Scientist: How does a nanobody grip a site that mixes exposed backbone, greasy side chains and several glutamates? The target is a Sphingobacterium DUF45 domain-containing protein, possibly just one domain of it.

Target: MYLEIEGKNYVIHLKTDIDTIYMRKVENDIVHLNVPALFPQENLIHYIQKELPKVIRKKSKKLVFEVYELNIFGRNYPIKLEVDETSYLKNNILYTHPKFLSTKSSIEKLKDSLLLNFLNDSMSMLEEELNIILPEINLKNLKTKYSSICHNKQHITYAKALKEKSKDFITYVVILTVGKFLRYSEDQIYFLLNKHVSDWRHCERIYKYEQQ

Starting nanobody, numbered sequentially: QVQLVESGGGSVQAGGSLRLSCAASGSLSSIKIVGWFRQAPGKEREGVAALRISKGKTYYADSVKGRFTVSLDNAKNTVYLQMNSLKPEDTALYYCAASELDFAYRYYDSDYIYWGQGTQVTVSA

A model of the two together, with the target as the first chain:
Amino acid sequence: MYLEIEGKNYVIHLKTDIDTIYMRKVENDIVHLNVPALFPQENLIHYIQKELPKVIRKKSKKLVFEVYELNIFGRNYPIKLEVDETSYLKNNILYTHPKFLSTKSSIEKLKDSLLLNFLNDSMSMLEEELNIILPEINLKNLKTKYSSICHNKQHITYAKALKEKSKDFITYVVILTVGKFLRYSEDQIYFLLNKHVSDWRHCERIYKYEQQ
Amino acid sequence: QVQLVESGGGSVQAGGSLRLSCAASGSLSSIKIVGWFRQAPGKEREGVAALRISKGKTYYADSVKGRFTVSLDNAKNTVYLQMNSLKPEDTALYYCAASELDFAYRYYDSDYIYWGQGTQVTVSA
Repeated sequence: MYLEIEGKNYVIHLKTDIDTIYMRKVENDIVHLNVPALFPQENLIHYIQKELPKVIRKKSKKLVFEVYELNIFGRNYPIKLEVDETSYLKNNILYTHPKFLSTKSSIEKLKDSLLLNFLNDSMSMLEEELNIILPEINLKNLKTKYSSICHNKQHITYAKALKEKSKDFITYVVILTVGKFLRYSEDQIYFLLNKHVSDWRHCERIYKYEQQ
Repeated sequence: QVQLVESGGGSVQAGGSLRLSCAASGSLSSIKIVGWFRQAPGKEREGVAALRISKGKTYYADSVKGRFTVSLDNAKNTVYLQMNSLKPEDTALYYCAASELDFAYRYYDSDYIYWGQGTQVTVSA
């Protein structure tokens, strides 16, 4: 939905999964807003004229450059700013403190943190299912692999590059890595994949192609 | 060398609570996991709960989830097992064990190097 208000152009993206209005992006002098589908349309023009300028000024003081969505896990997540110095994904919205968005470097560290959280959650899921205690994990820049296993020191390392892959692909890599760590057969690994990754054959084709 | 000493065992009525302590001494820097095991008369020793020393992550057998809690006091080098809502089937000799490995098989004792002498827990009907 397009609006022109006082010589400025707005694109309204109606969303059913949000409860607040926020900026998606600004592109070619067009302001893209995500708006709750149930938000009263008669109030939207008033919000844009009266409240949005206040929000823009406040954000400008807090950000080195404007970031309205974060691309991670093969998706774009809208950003909702928090006062607390925490970051998490909930209901397809990224909640984070403005300081983590201040530079390209801080954004990459934010993505690494979100990846590590997802990896730890996936490892914990396997620990519960398999009734084991798995080693702690870390992230590194791995040049040719998505994971590395050091059996002598009993460490698992995951590649930072996984933050650019879908959650299904990351889960596929976790199951493959843990299965190799435990010396599981292919059939045992495929059993876990069938249970937890509905499109794992697609993930396997991508994985094998990229490992060439 | 690492030495582990359990305490806090005793007799309690069903539904009661006890707190076990596992005091550790010696060269503790290599210890990664502390586990609680128990052995009832005529049964195999089984894992009950475990704690990963770094970050304090805890693990529980299904039979004790929601009733038992593991915690760590780093200042005292002591791991606790808080046992609530005790049942007669919880009656056993309870052991504290430690591992230098970053993983353990499903609370099995084969991955643990250091063991305490055990403390008796008896739960009356």

Colleague: It has to reconcile hydrogen bonding, packing and charge. The structures and outcomes here are all computed, with no measured affinities behind them. Initially, the binder's CDR3 follows the target loop from N131 to P135, while CDR2 reaches target S124, E127, L134 and E136.

Scientist: What does F103L do in the binder's CDR3?

Colleague: The modelled interaction gets weaker. F103 lies against target L134, P135, Q154 and F181, whereas leucine reaches only F181 and L182. Binder K55 gains contact with target E136, but that apparently cannot offset the ring's broader coverage.

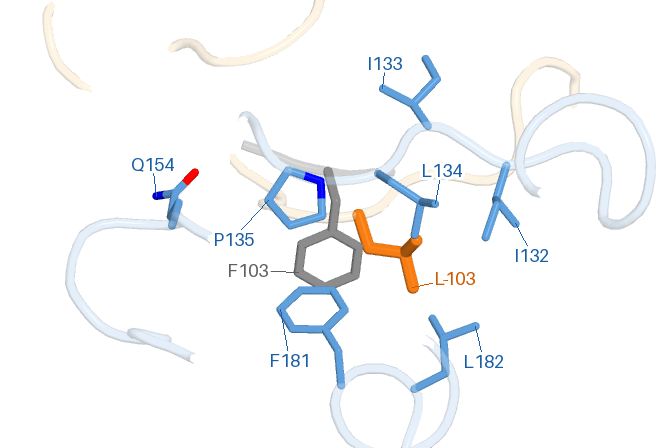
F103L beside target L134, P135, Q154, F181 and L182, with the old side chain gray, the new one orange and target residues blue. Only one of the repeated predictions is pictured each time, with dashes for its possible hydrogen bonds; only those that persist from model to model count as bonds in the text.

Scientist: And Y59R, in CDR2?

Colleague: It is predicted to diminish binding sharply. Y59 hydrogen-bonds to target E127 and rests against both E127 and I133. Arginine might seem a natural partner for glutamate, but this variant has no reliable placement on the target. The ring's shape probably matters more than an added charge.

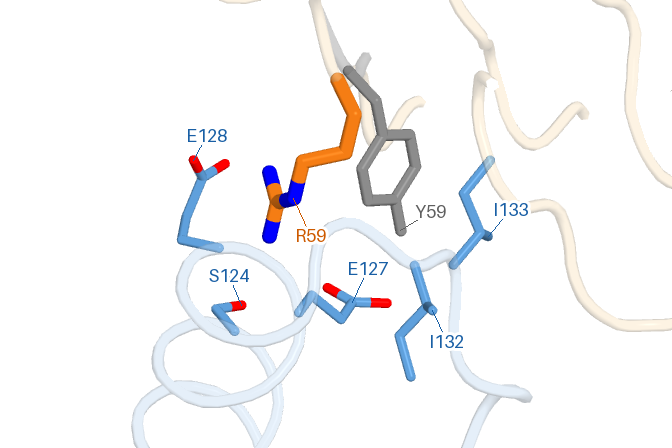
Y59R laid onto the earlier design's pose, near target E127 and I133.

Scientist: What about Y107W, in CDR3?

Colleague: That is predicted to boost binding. Tyrosine only leans on target N131, while tryptophan hydrogen-bonds to it, plausibly through the indole NH. Binder D102 also picks up packing against target Q154. This variant becomes the incumbent, the design that further replacements build on.

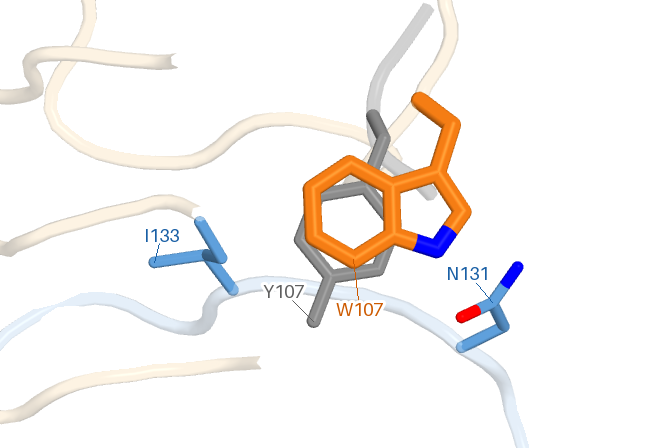
Y107W with target N131 and I133.

Scientist: How does nearby Y105D fare?

Colleague: It is computed to be strongly unfavorable. Y105 covers target I132, but aspartate only grazes I132 and N131. Binder F103 gains contact with target L182, yet trading a ring for a short, charged group beside a hydrophobic residue likely costs much more.

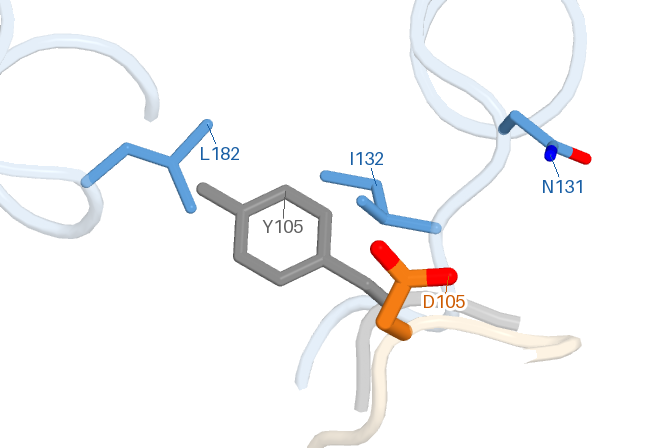
Y105D with target N131, I132 and L182.

Scientist: Back in CDR2, what happens with S54D?

Colleague: We expect a weaker binder. Serine hydrogen-bonds to target E136, and aspartate instead puts a negative charge beside that carboxylate. Binder K55 gains a salt bridge to E136 and R52 meets target P135, but F103 loses P135 and R106 loses its bond to the target's I132 backbone. Repulsion and the missing serine bond are likely causes.

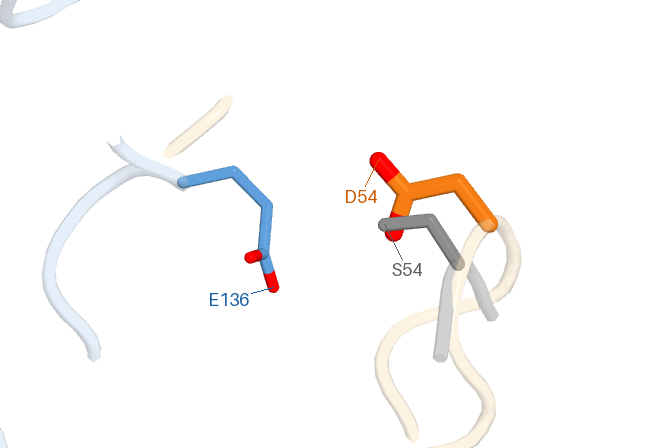
S54D beside target E136.

Scientist: What comes of A104Y, in CDR3?

Colleague: The replacement is predicted to be damaging. Tyrosine keeps alanine's backbone-to-backbone hydrogen bond with target I133 and adds packing on that residue. Binder F103 gains target L182, while R106 stops packing against target E128. These contacts don't clearly explain the decline, though the ring may be too bulky here.

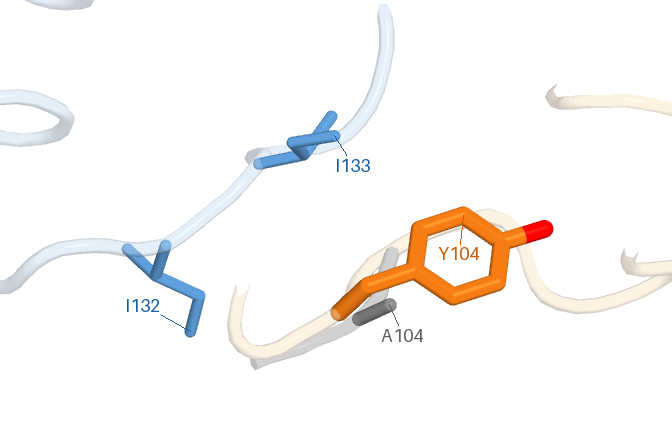
A104Y with target I132 and I133.

Scientist: And Y59P?

Colleague: The modelled interaction gets far weaker, and no dependable binding arrangement emerges. Proline has neither a hydroxyl for target E127 nor an aromatic face for I133, and it may distort the binder's backbone. As with arginine, losing tyrosine's combination of features is the likely common problem.

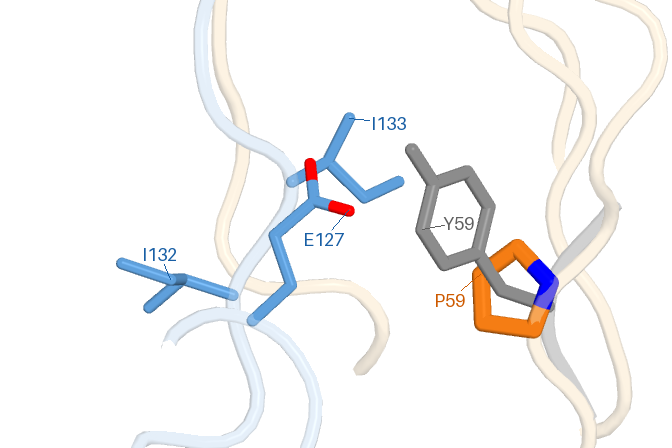
Y59P laid onto the earlier design's pose, near target E127, I132 and I133.

Scientist: What does F103L do now that W107 is present?

Colleague: This time it is predicted to be tolerated, without displacing the incumbent. Leucine again keeps target F181, gains L182 and gives up L134 and P135. Here F103 has no packing on target Q154 to lose, which may explain the difference.

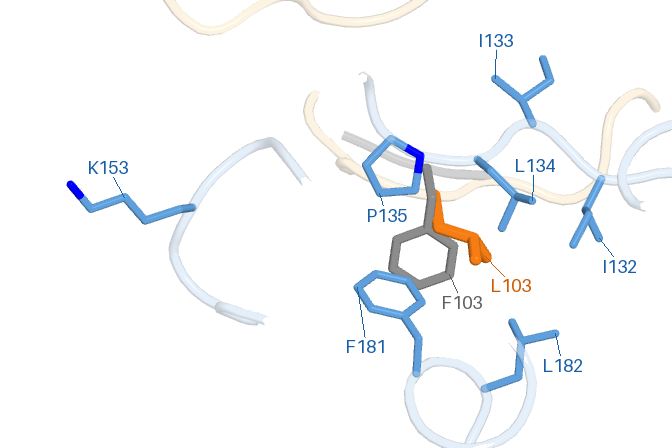
F103L with target L134, P135, F181 and L182.

Scientist: How about R106P, in CDR3?

Colleague: It is predicted to be severely damaging. R106 forms a salt bridge with target E128, hydrogen-bonds to the backbone of E127 and I132, and lies against E128 and N131 through I133. Its own backbone also pairs with that of N131. Proline lacks both the long charged side chain and a backbone NH, and the variant's placement becomes uncertain.

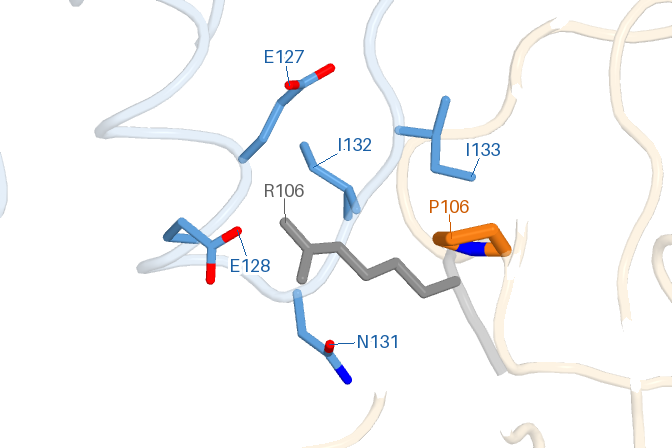
R106P laid onto the earlier design's pose, near target E127, E128, N131, I132 and I133.

Scientist: What about K55V, in CDR2?

Colleague: Predicted binding is essentially unchanged, so the incumbent stays. Valine touches target E136 as lysine does, suggesting the charge contributes little. Binder R52 loses its packing on E136, and F103 exchanges target L134 and P135 for L182, with no evident net effect.

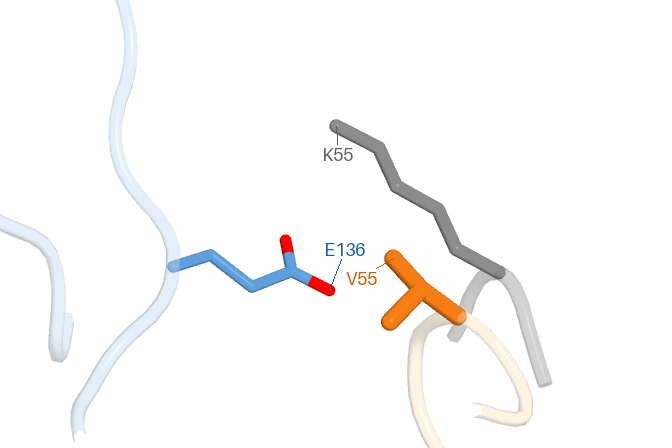
K55V beside target E136.

Scientist: Next door, what does S54Q do?

Colleague: It is computed to be unfavorable. Serine's hydrogen bond to target E136 disappears, and glutamine finds no lasting partner, although binder F103 gains target L182. Since this replacement is neutral, repulsion cannot be the whole story at this position. Serine's short hydroxyl seems to suit the spacing.

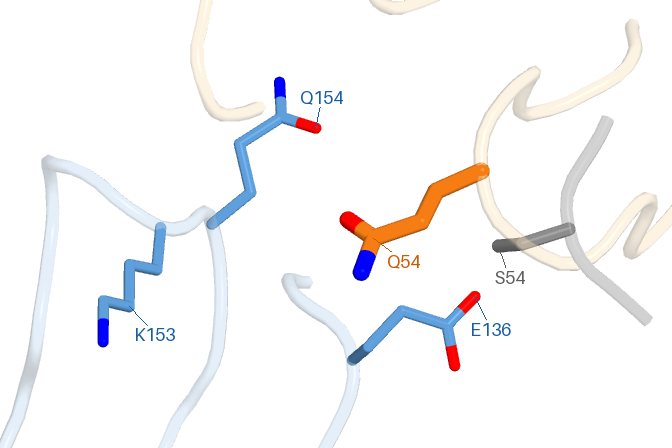
S54Q with target E136, K153 and Q154.

Scientist: And R106G?

Colleague: This variant is expected to be a much weaker binder. Glycine only brushes target N131 and I132, and arginine's salt bridge and hydrogen bonds are gone. Binder Y105 also shifts from target I132 to L182. Glycine retains a backbone NH, so together with proline it points to the arginine side chain as an anchor.

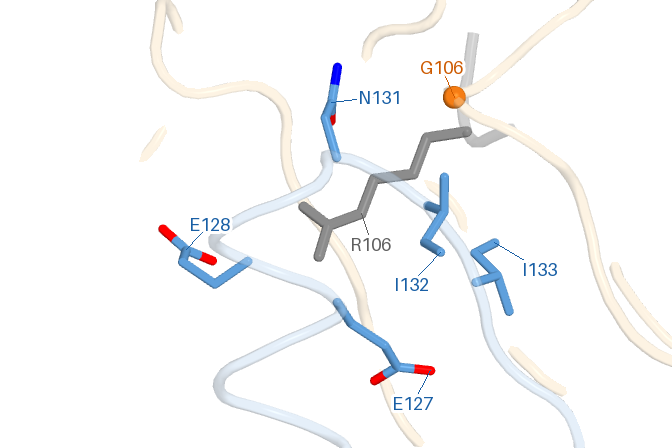
R106G with target E127, E128, N131, I132 and I133.

Scientist: What happens with D102N, in CDR3?

Colleague: The modelled interaction gets stronger. Aspartate simply rests against target Q154. Asparagine keeps that contact and hydrogen-bonds to the backbone of target K153, probably because its amide can donate where a carboxylate cannot. The backbones of binder N102 and F103 also bond to Q154, and F103 gains target L182. The incumbent now carries Y107W/D102N.

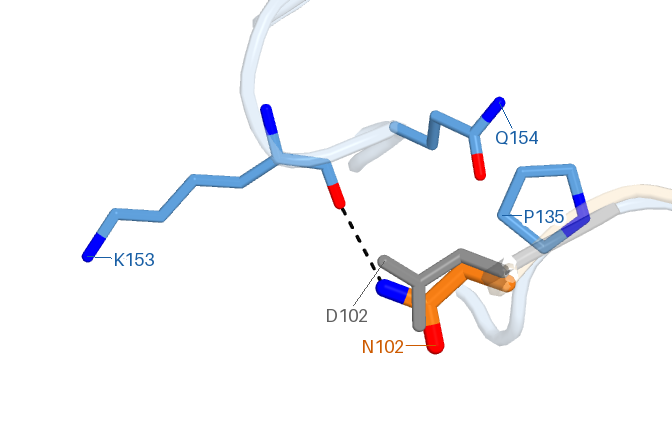
D102N with target P135, K153 and Q154.

Scientist: How does A104V fare on that background?

Colleague: It is predicted to be advantageous, and joins the incumbent. Valine preserves the backbone pairing with target I133 and adds packing against it, while binder R106 loses its packing on target E128. Tyrosine makes those same changes, so contacts alone don't separate them. A compact hydrophobic group may fit better, although the backgrounds also differ.

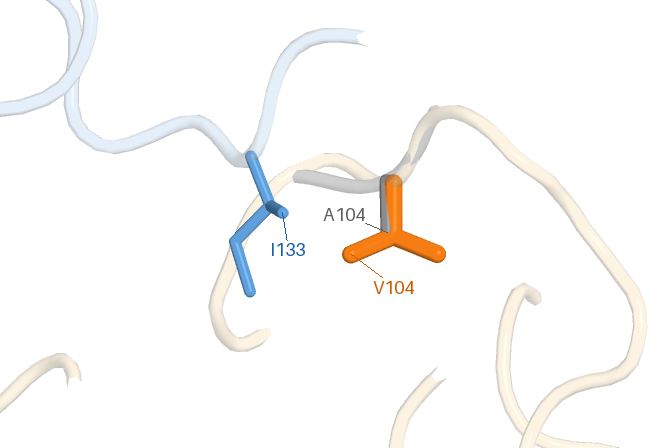
A104V beside target I133.

Scientist: And K55N?

Colleague: It is computed to be neutral, leaving the incumbent in place. Lysine scarcely reaches target E136 in this design, while asparagine touches it and forms a hydrogen bond. That bond may merely replace one with water. Like valine, it suggests an undemanding position.

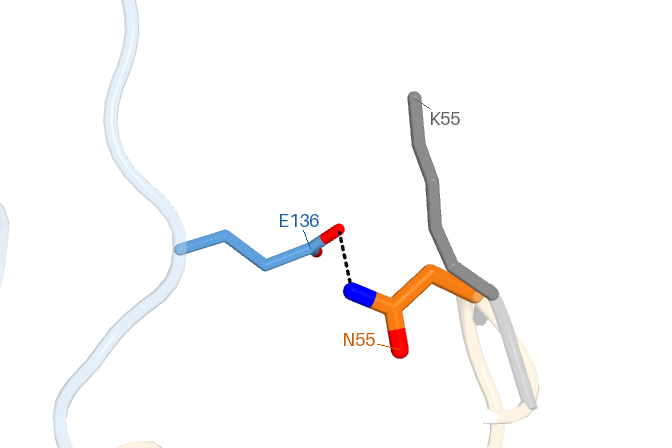
K55N beside target E136.

Scientist: Which design comes out best overall?

Colleague: The one with D102N/A104V/Y107W, all in CDR3. It is expected to be a much stronger binder than the start, and its interface is modelled with confidence.

Final nanobody: QVQLVESGGGSVQAGGSLRLSCAASGSLSSIKIVGWFRQAPGKEREGVAALRISKGKTYYADSVKGRFTVSLDNAKNTVYLQMNSLKPEDTALYYCAASELNFVYRWYDSDYIYWGQGTQVTVSA

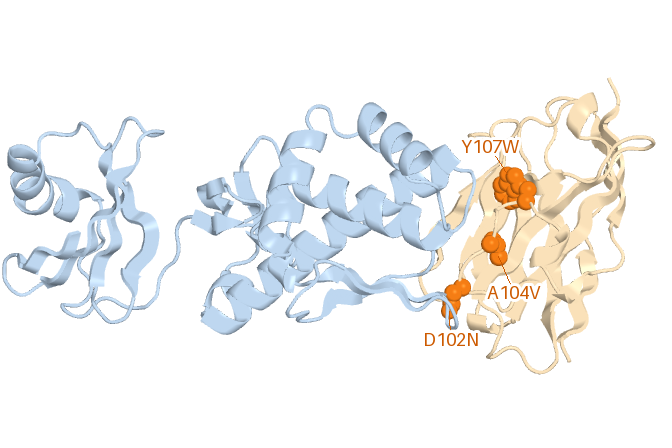
The final complex, target pale blue and binder pale orange, with the side chains that differ from the start as orange spheres.

Scientist: So what does this target want from a binder?

Colleague: The predictions favor a CDR3 that pairs its backbone with target N131 and I133, anchored by binder R106 reaching E128 and the nearby backbone. Around it, they favor an amide at binder position 102 for the target's K153 backbone, a compact hydrophobe at 104 for I133, tyrosine at 105 over I132, and tryptophan at 107 for N131. Binder F103 covers the hydrophobic patch around L134, P135 and F181, where leucine at best matches it.

In CDR2, they favor keeping Y59 against target E127 and I133, and the small S54 hydroxyl at E136, while position 55 accepts varied chemistry. Binder I33, R52, K57 and K65 also contact the target, but remain untested. The predictions argue against replacing Y59 or R106, putting aspartate at 54 or 105, lengthening 54 to glutamine, or placing a bulky ring at 104.